# Side-chain swaps in a minibinder against a HigA antidote protein

A helical tyrosine, able both to hydrogen-bond and to offer an aromatic face, marked the binding site on the target, a HigA-family addiction module antidote protein from Rhodospirillales. The starting minibinder, 67 residues long, met this site with two helices. All structures and binding outcomes described here were computed, not measured at the bench.

Target: MARMGRRMHPGRVLREEYMEPMRLDATGLAQALGVPPSQIAPVIEDQGPMTSDLALRLARCFRTSPQFWLGLQTAYDLATTQARFGAEIEARVQPLAA

Starting binder: SVIDRYEILMIEILRIMRVYRRMYAEARESGESDEEVLRDLSEAIIEAQKKLDALIQAFQEAISEDD

Here is the predicted structure of the unmutated complex.
Amino acid sequence: MARMGRRMHPGRVLREEYMEPMRLDATGLAQALGVPPSQIAPVIEDQGPMTSDLALRLARCFRTSPQFWLGLQTAYDLATTQARFGAEIEARVQPLAA
Amino acid sequence: SVIDRYEILMIEILRIMRVYRRMYAEARESGESDEEVLRDLSEAIIEAQKKLDALIQAFQEAISEDD
Repeated sequence: MARMGRRMHPGRVLREEYMEPMRLDATGLAQALGVPPSQIAPVIEDQGPMTSDLALRLARCFRTSPQFWLGLQTAYDLATTQARFGAEIEARVQPLAA
Repeated sequence: SVIDRYEILMIEILRIMRVYRRMYAEARESGESDEEVLRDLSEAIIEAQKKLDALIQAFQEAISEDD
């Protein structure tokens, strides 16, 4: 069992591990990324997905790979979907022959 | 699970990186740390990020394998 209590949403990681330690607020991040704040607000507030455009901008800004951000989104989606629907999917969906 | 294992490793590296980022920001704001300390912290942050990138890649490979 993970010790965090909640799954790592990409927005939580961005806020807590990148923005907060660097004392960067949403307005400052939007300026650094060259986008309006409305483009980043959904991800920062855990309300929307990490898009590929945003991942590329964050990768440049924070010197990450773009796959880091997209991978966080994939891991979050898989974990939450598995927890909610995993047993149902296994029961209803079988592998196709060959 | 693979997802749980991945999260444990990610959390550990992120915790360390958060500390280094805070130390770097404080050193820059104070002006008291010499440039060698700032460079060492920056290199540690970069190295930690490389490990996170590699961990994400390893996770994606693990979930694509038949198990």

Each candidate was made from, and compared with, the parent sequence, meaning the best design up to that point. Swaps always refer to the binder.

## Around target Y18 and P21

A25V, in helix 1, gave a better predicted binder. Alanine had only grazed target P21, whereas valine also brushed target M22 and R23, although binder R21 lost its contact with that methionine. The branched side chain probably filled this edge more fully, and it entered the parent sequence.

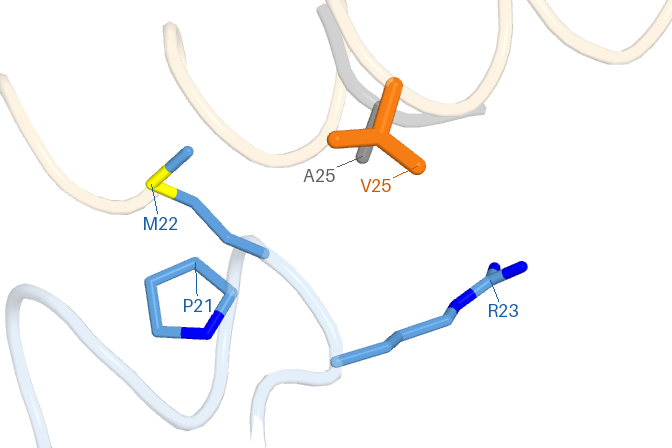
A25V beside target P21, M22 and R23, with the old side chain gray, the new one orange and target residues blue. Here and below, any dashes link polar atoms that lie close in one sampled model; the discussion ignores those that don't recur across predictions.

R21F, also in helix 1, made a far poorer predicted binder. Phenylalanine kept arginine's contacts with target Y18 and P21 and added target M22, so the contacts did not explain the drop. Losing a flexible, positive side chain near the target's acidic residues may have mattered.

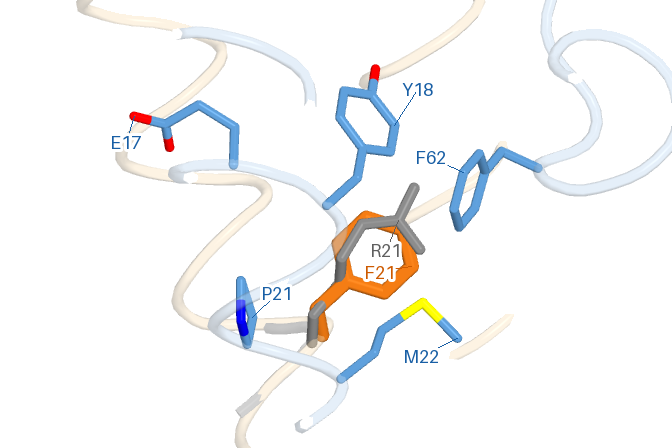
R21F near target E17, Y18, P21 and M22.

With Q49Y, in helix 2, the candidate was a much poorer predicted binder. Glutamine had hydrogen-bonded to target Y18 and rested against target T64. The variant could not be placed reliably, perhaps because a rigid ring could not reproduce the amide's geometry.

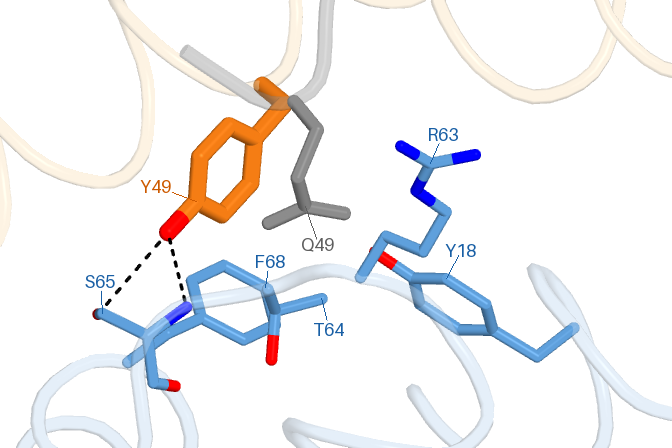
Q49Y among target Y18, R63, T64 and F68.

E7Q+R21W+D53E likewise produced a far poorer predicted binder, with no dependable model of the complex. The swaps neutralized a salt-bridge partner of target R7, put a bulky ring by target Y18, and lengthened the aspartate that had hydrogen-bonded to target S65. Any of these could have been responsible.

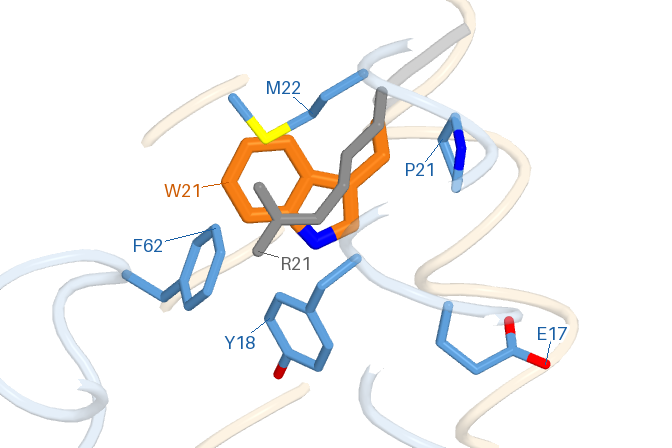
R21W near target Y18, P21 and M22.

R21D alone was enough to make a much poorer predicted binder, whose placement was uncertain. Aspartate probably lacked arginine's reach across target Y18 and P21, and its charge may have been repelled by target E17.

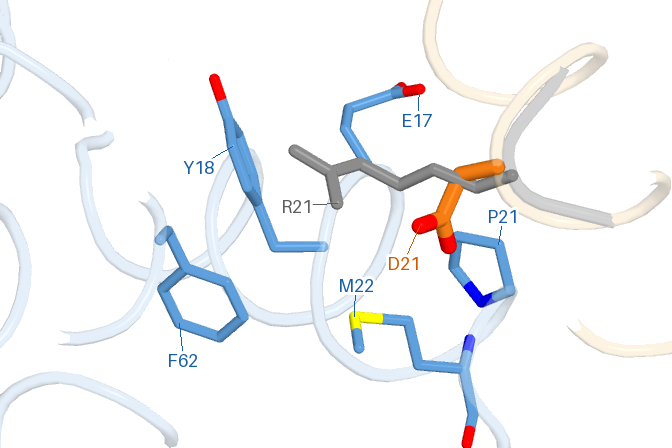
R21D near target E17, Y18 and P21, with the variant laid onto the earlier pose.

A far poorer predicted binder came from S42W+Q49H, both in helix 2. Binder S42 had made no consistent target contact, so losing glutamine's hydrogen bond to target Y18 was a plausible cause. Without a trustworthy pose, however, the large tryptophan could not be excluded.

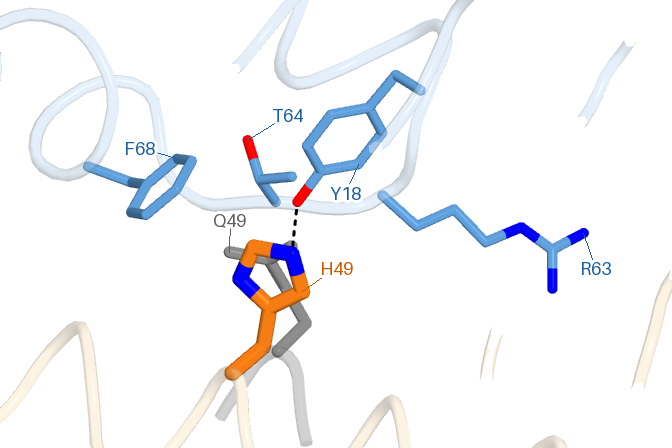
Q49H near target Y18, R63 and T64.

## Along helix 1

I3L+R21P+E29Q yielded a much poorer predicted binder that found no convincing position. It reshaped the side chain lying against target L78 and A79, removed the charge paired with target R23, and placed proline inside helix 1. Proline, lacking a backbone NH, may have distorted the helix, but its effect was not isolated.

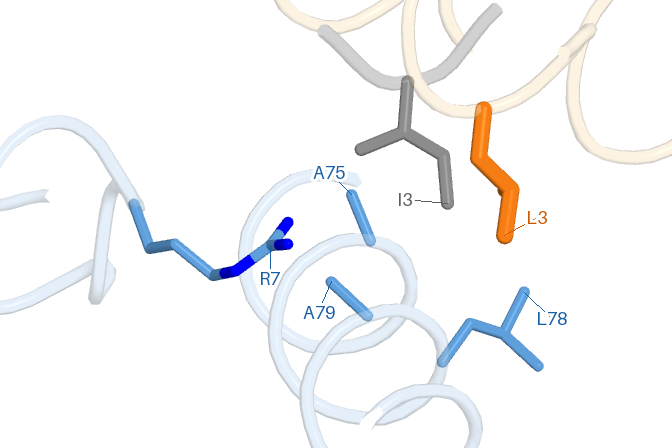
I3L near target A75, L78 and A79.

The triple charge reversal E7R+R21E+R22E was also a far poorer predicted binder. In the parent sequence, binder E7 had paired with target R7, and binder R22 with target E20. No reliable complex emerged, conceivably because both pairs now set like charges together.

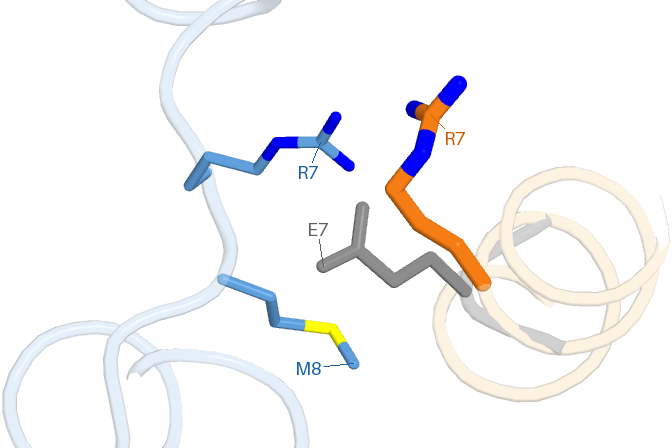
E7R by target R7 and M8, with the variant laid onto the earlier pose.

R18F+R21K+Q49G resulted in a much poorer predicted binder, again without a credible pose. Phenylalanine could not replace the salt bridge to target E17, and glycine had no side chain to offer target Y18. Lysine kept the charge at binder position 21, but the swaps' separate effects were unresolved.

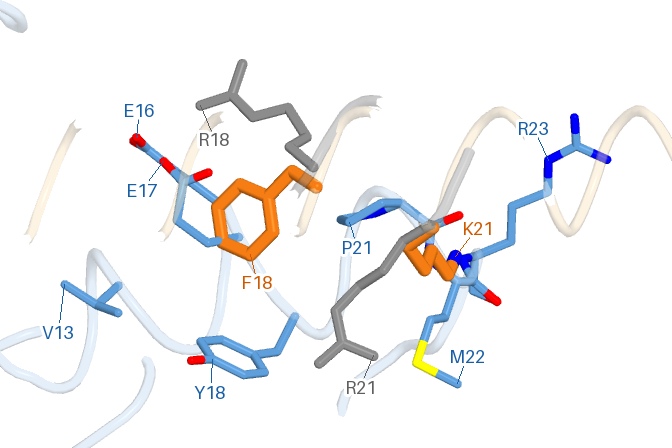
R18F and R21K near target E17, Y18 and P21, with the variant laid onto the earlier pose.

L14F+R21K was a better predicted binder. Phenylalanine retained leucine's contacts with target M8, V13 and E17 and extended to target Y18 and F68, apparently filling a largely hydrophobic patch. Lysine left target Y18, stayed against P21, reached M22 and hydrogen-bonded to the backbone of E17. Elsewhere, binder V25 settled against target M22 and R23, while binder D4 lost its salt bridge to target R7. Both swaps were carried forward, though neither could be credited alone.

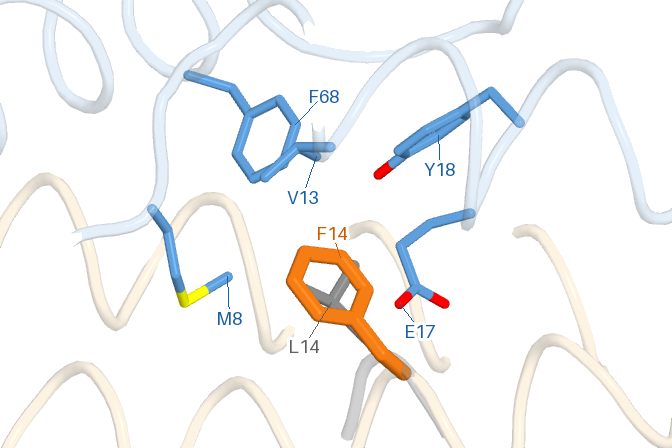
L14F among target M8, V13, E17, Y18 and F68.

V25E turned this new parent sequence into a far poorer predicted binder, with no reliable placement. Valine had lain against target M22 and R23. Although glutamate might have paired with that arginine, the spot seemed to prefer a compact, nonpolar group.

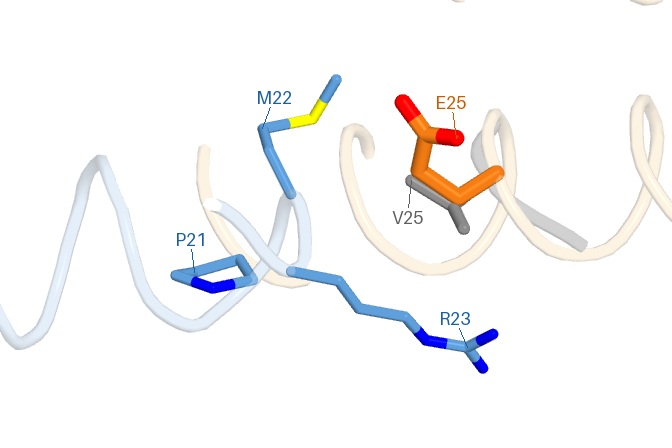
V25E by target P21, M22 and R23, with the variant laid onto the earlier pose.

## Near the binder's termini

I3M, at the start of helix 1, gave a comparable predicted binder and was not kept. Isoleucine had touched target A79, whereas methionine made no lasting contact. The pose also changed, so this only tentatively suggested that the position contributed little.

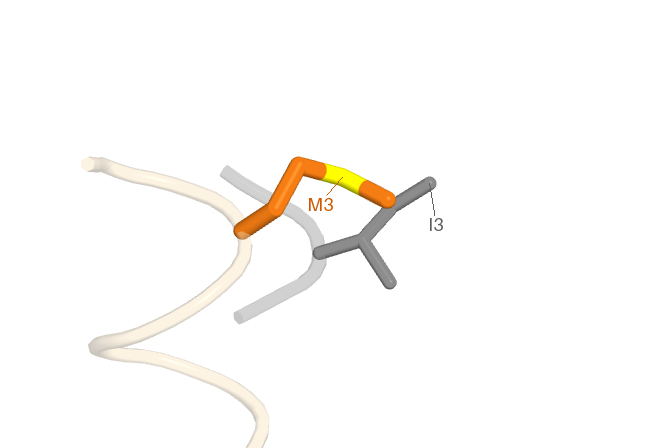
I3M with the old binder laid onto the new pose, and no target residue close enough to draw.

I11M+F59V+I63L made a better predicted binder. In helix 1, flexible methionine lay against target M8, which isoleucine had only skimmed. In helix 2, valine gave up most of phenylalanine's contact with target A75, while leucine engaged both A75 and the previously grazed L78. Binder Q60 gained contact with target G71, and binder I3 lost target A79. The nonpolar surfaces may have fitted more closely as a result, and all three swaps joined the parent sequence as a group.

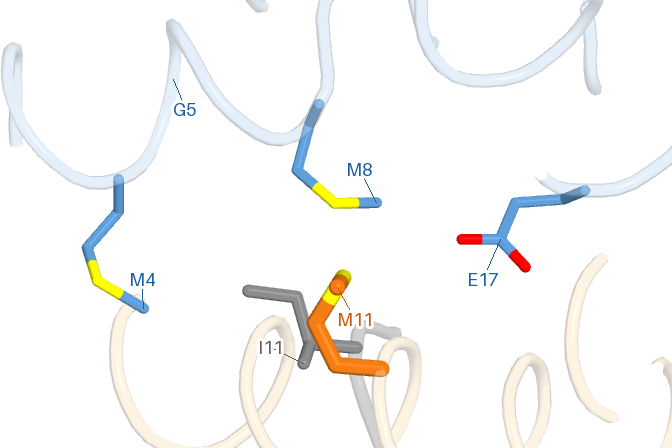
I11M near target M4, G5 and M8.

## Facing target E17, S65 and G71

R18K+E26K, both in helix 1, gave a much poorer predicted binder. Arginine had rested against target P21 and formed a salt bridge with target E17. In the altered pose, binder K18 had no stable contact, and target E17 paired instead with binder K26, where glutamate had lightly touched target R23. The new charge may have drawn the helix out of register.

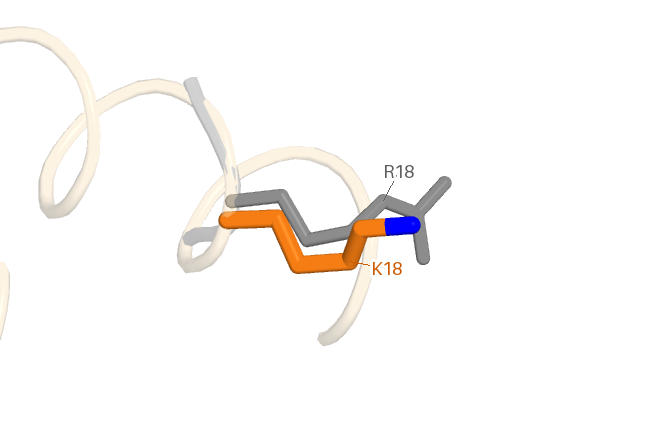
R18K with the old binder laid onto the new pose, and no target residue close enough to draw.

The candidate F14D+Q60R was a poorer predicted binder. Phenylalanine's contacts around target M8, Y18 and F68 disappeared, as did glutamine's with target G71 and T74, and neither replacement engaged the target in the changed pose. Aspartate seemed ill suited to a hydrophobic patch bordered by target E17, though arginine may have contributed.

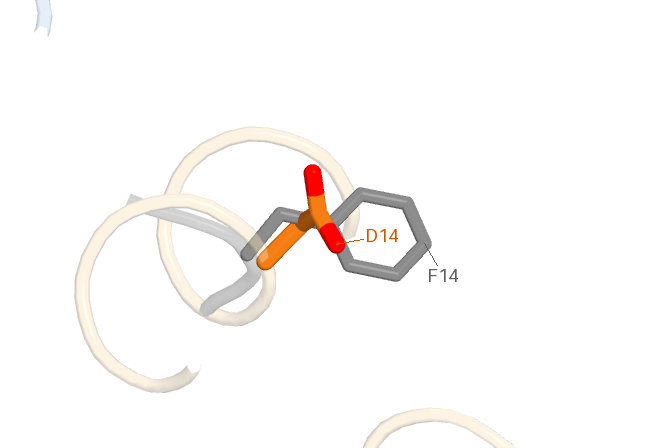
F14D with the old binder laid onto the new pose, and no target residue close enough to draw.

D53I+Q60N, both in helix 2, left a far poorer predicted binder. Isoleucine could not reproduce aspartate's hydrogen bonds to the backbone and side chain of target S65, and the shorter asparagine did not retain the contacts with target G71 and T74. The pose shifted, possibly because a polar anchor had gone.

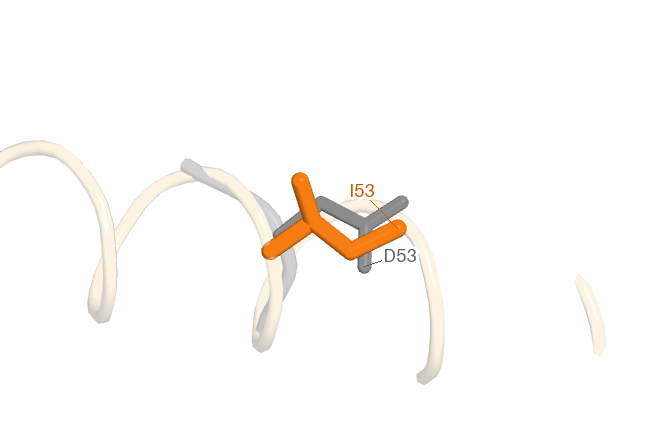
D53I with the old binder laid onto the new pose, and no target residue close enough to draw.

## The interface as a whole

The best design carried I11M+L14F+R21K+A25V+F59V+I63L. It was a far better predicted binder than the starting sequence, and its interface was modelled with confidence.

Final binder: SVIDRYEILMMEIFRIMRVYKRMYVEARESGESDEEVLRDLSEAIIEAQKKLDALIQAVQEALSEDD

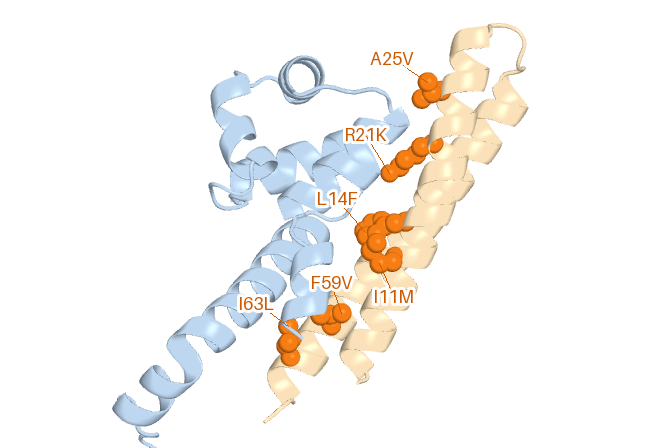
The whole final complex, with the target pale blue, the binder pale orange and side chains differing from the start shown as orange spheres.

The predictions favored a nonpolar center: an aromatic at binder position 14 against target M8, Y18 and F68, flanked by binder M10, M11, L52 and I56. Aliphatic side chains suited the edges, with binder V25 at target M22 and L63 at target A75 and L78.

Around this center, the favored design paired binder R18 with target E17 and binder E29 with target R23. It offered hydrogen bonds from binder Q49 to target Y18 and from binder D53 to target S65, and kept a long, flexible, positive side chain at binder position 21.

Single swaps argued against phenylalanine or aspartate at binder position 21, glutamate at 25 and tyrosine at 49. Combined swaps, less decisively, argued against charge reversals or proline in helix 1, an acid at 14, and replacing binder R18, D53 or Q60.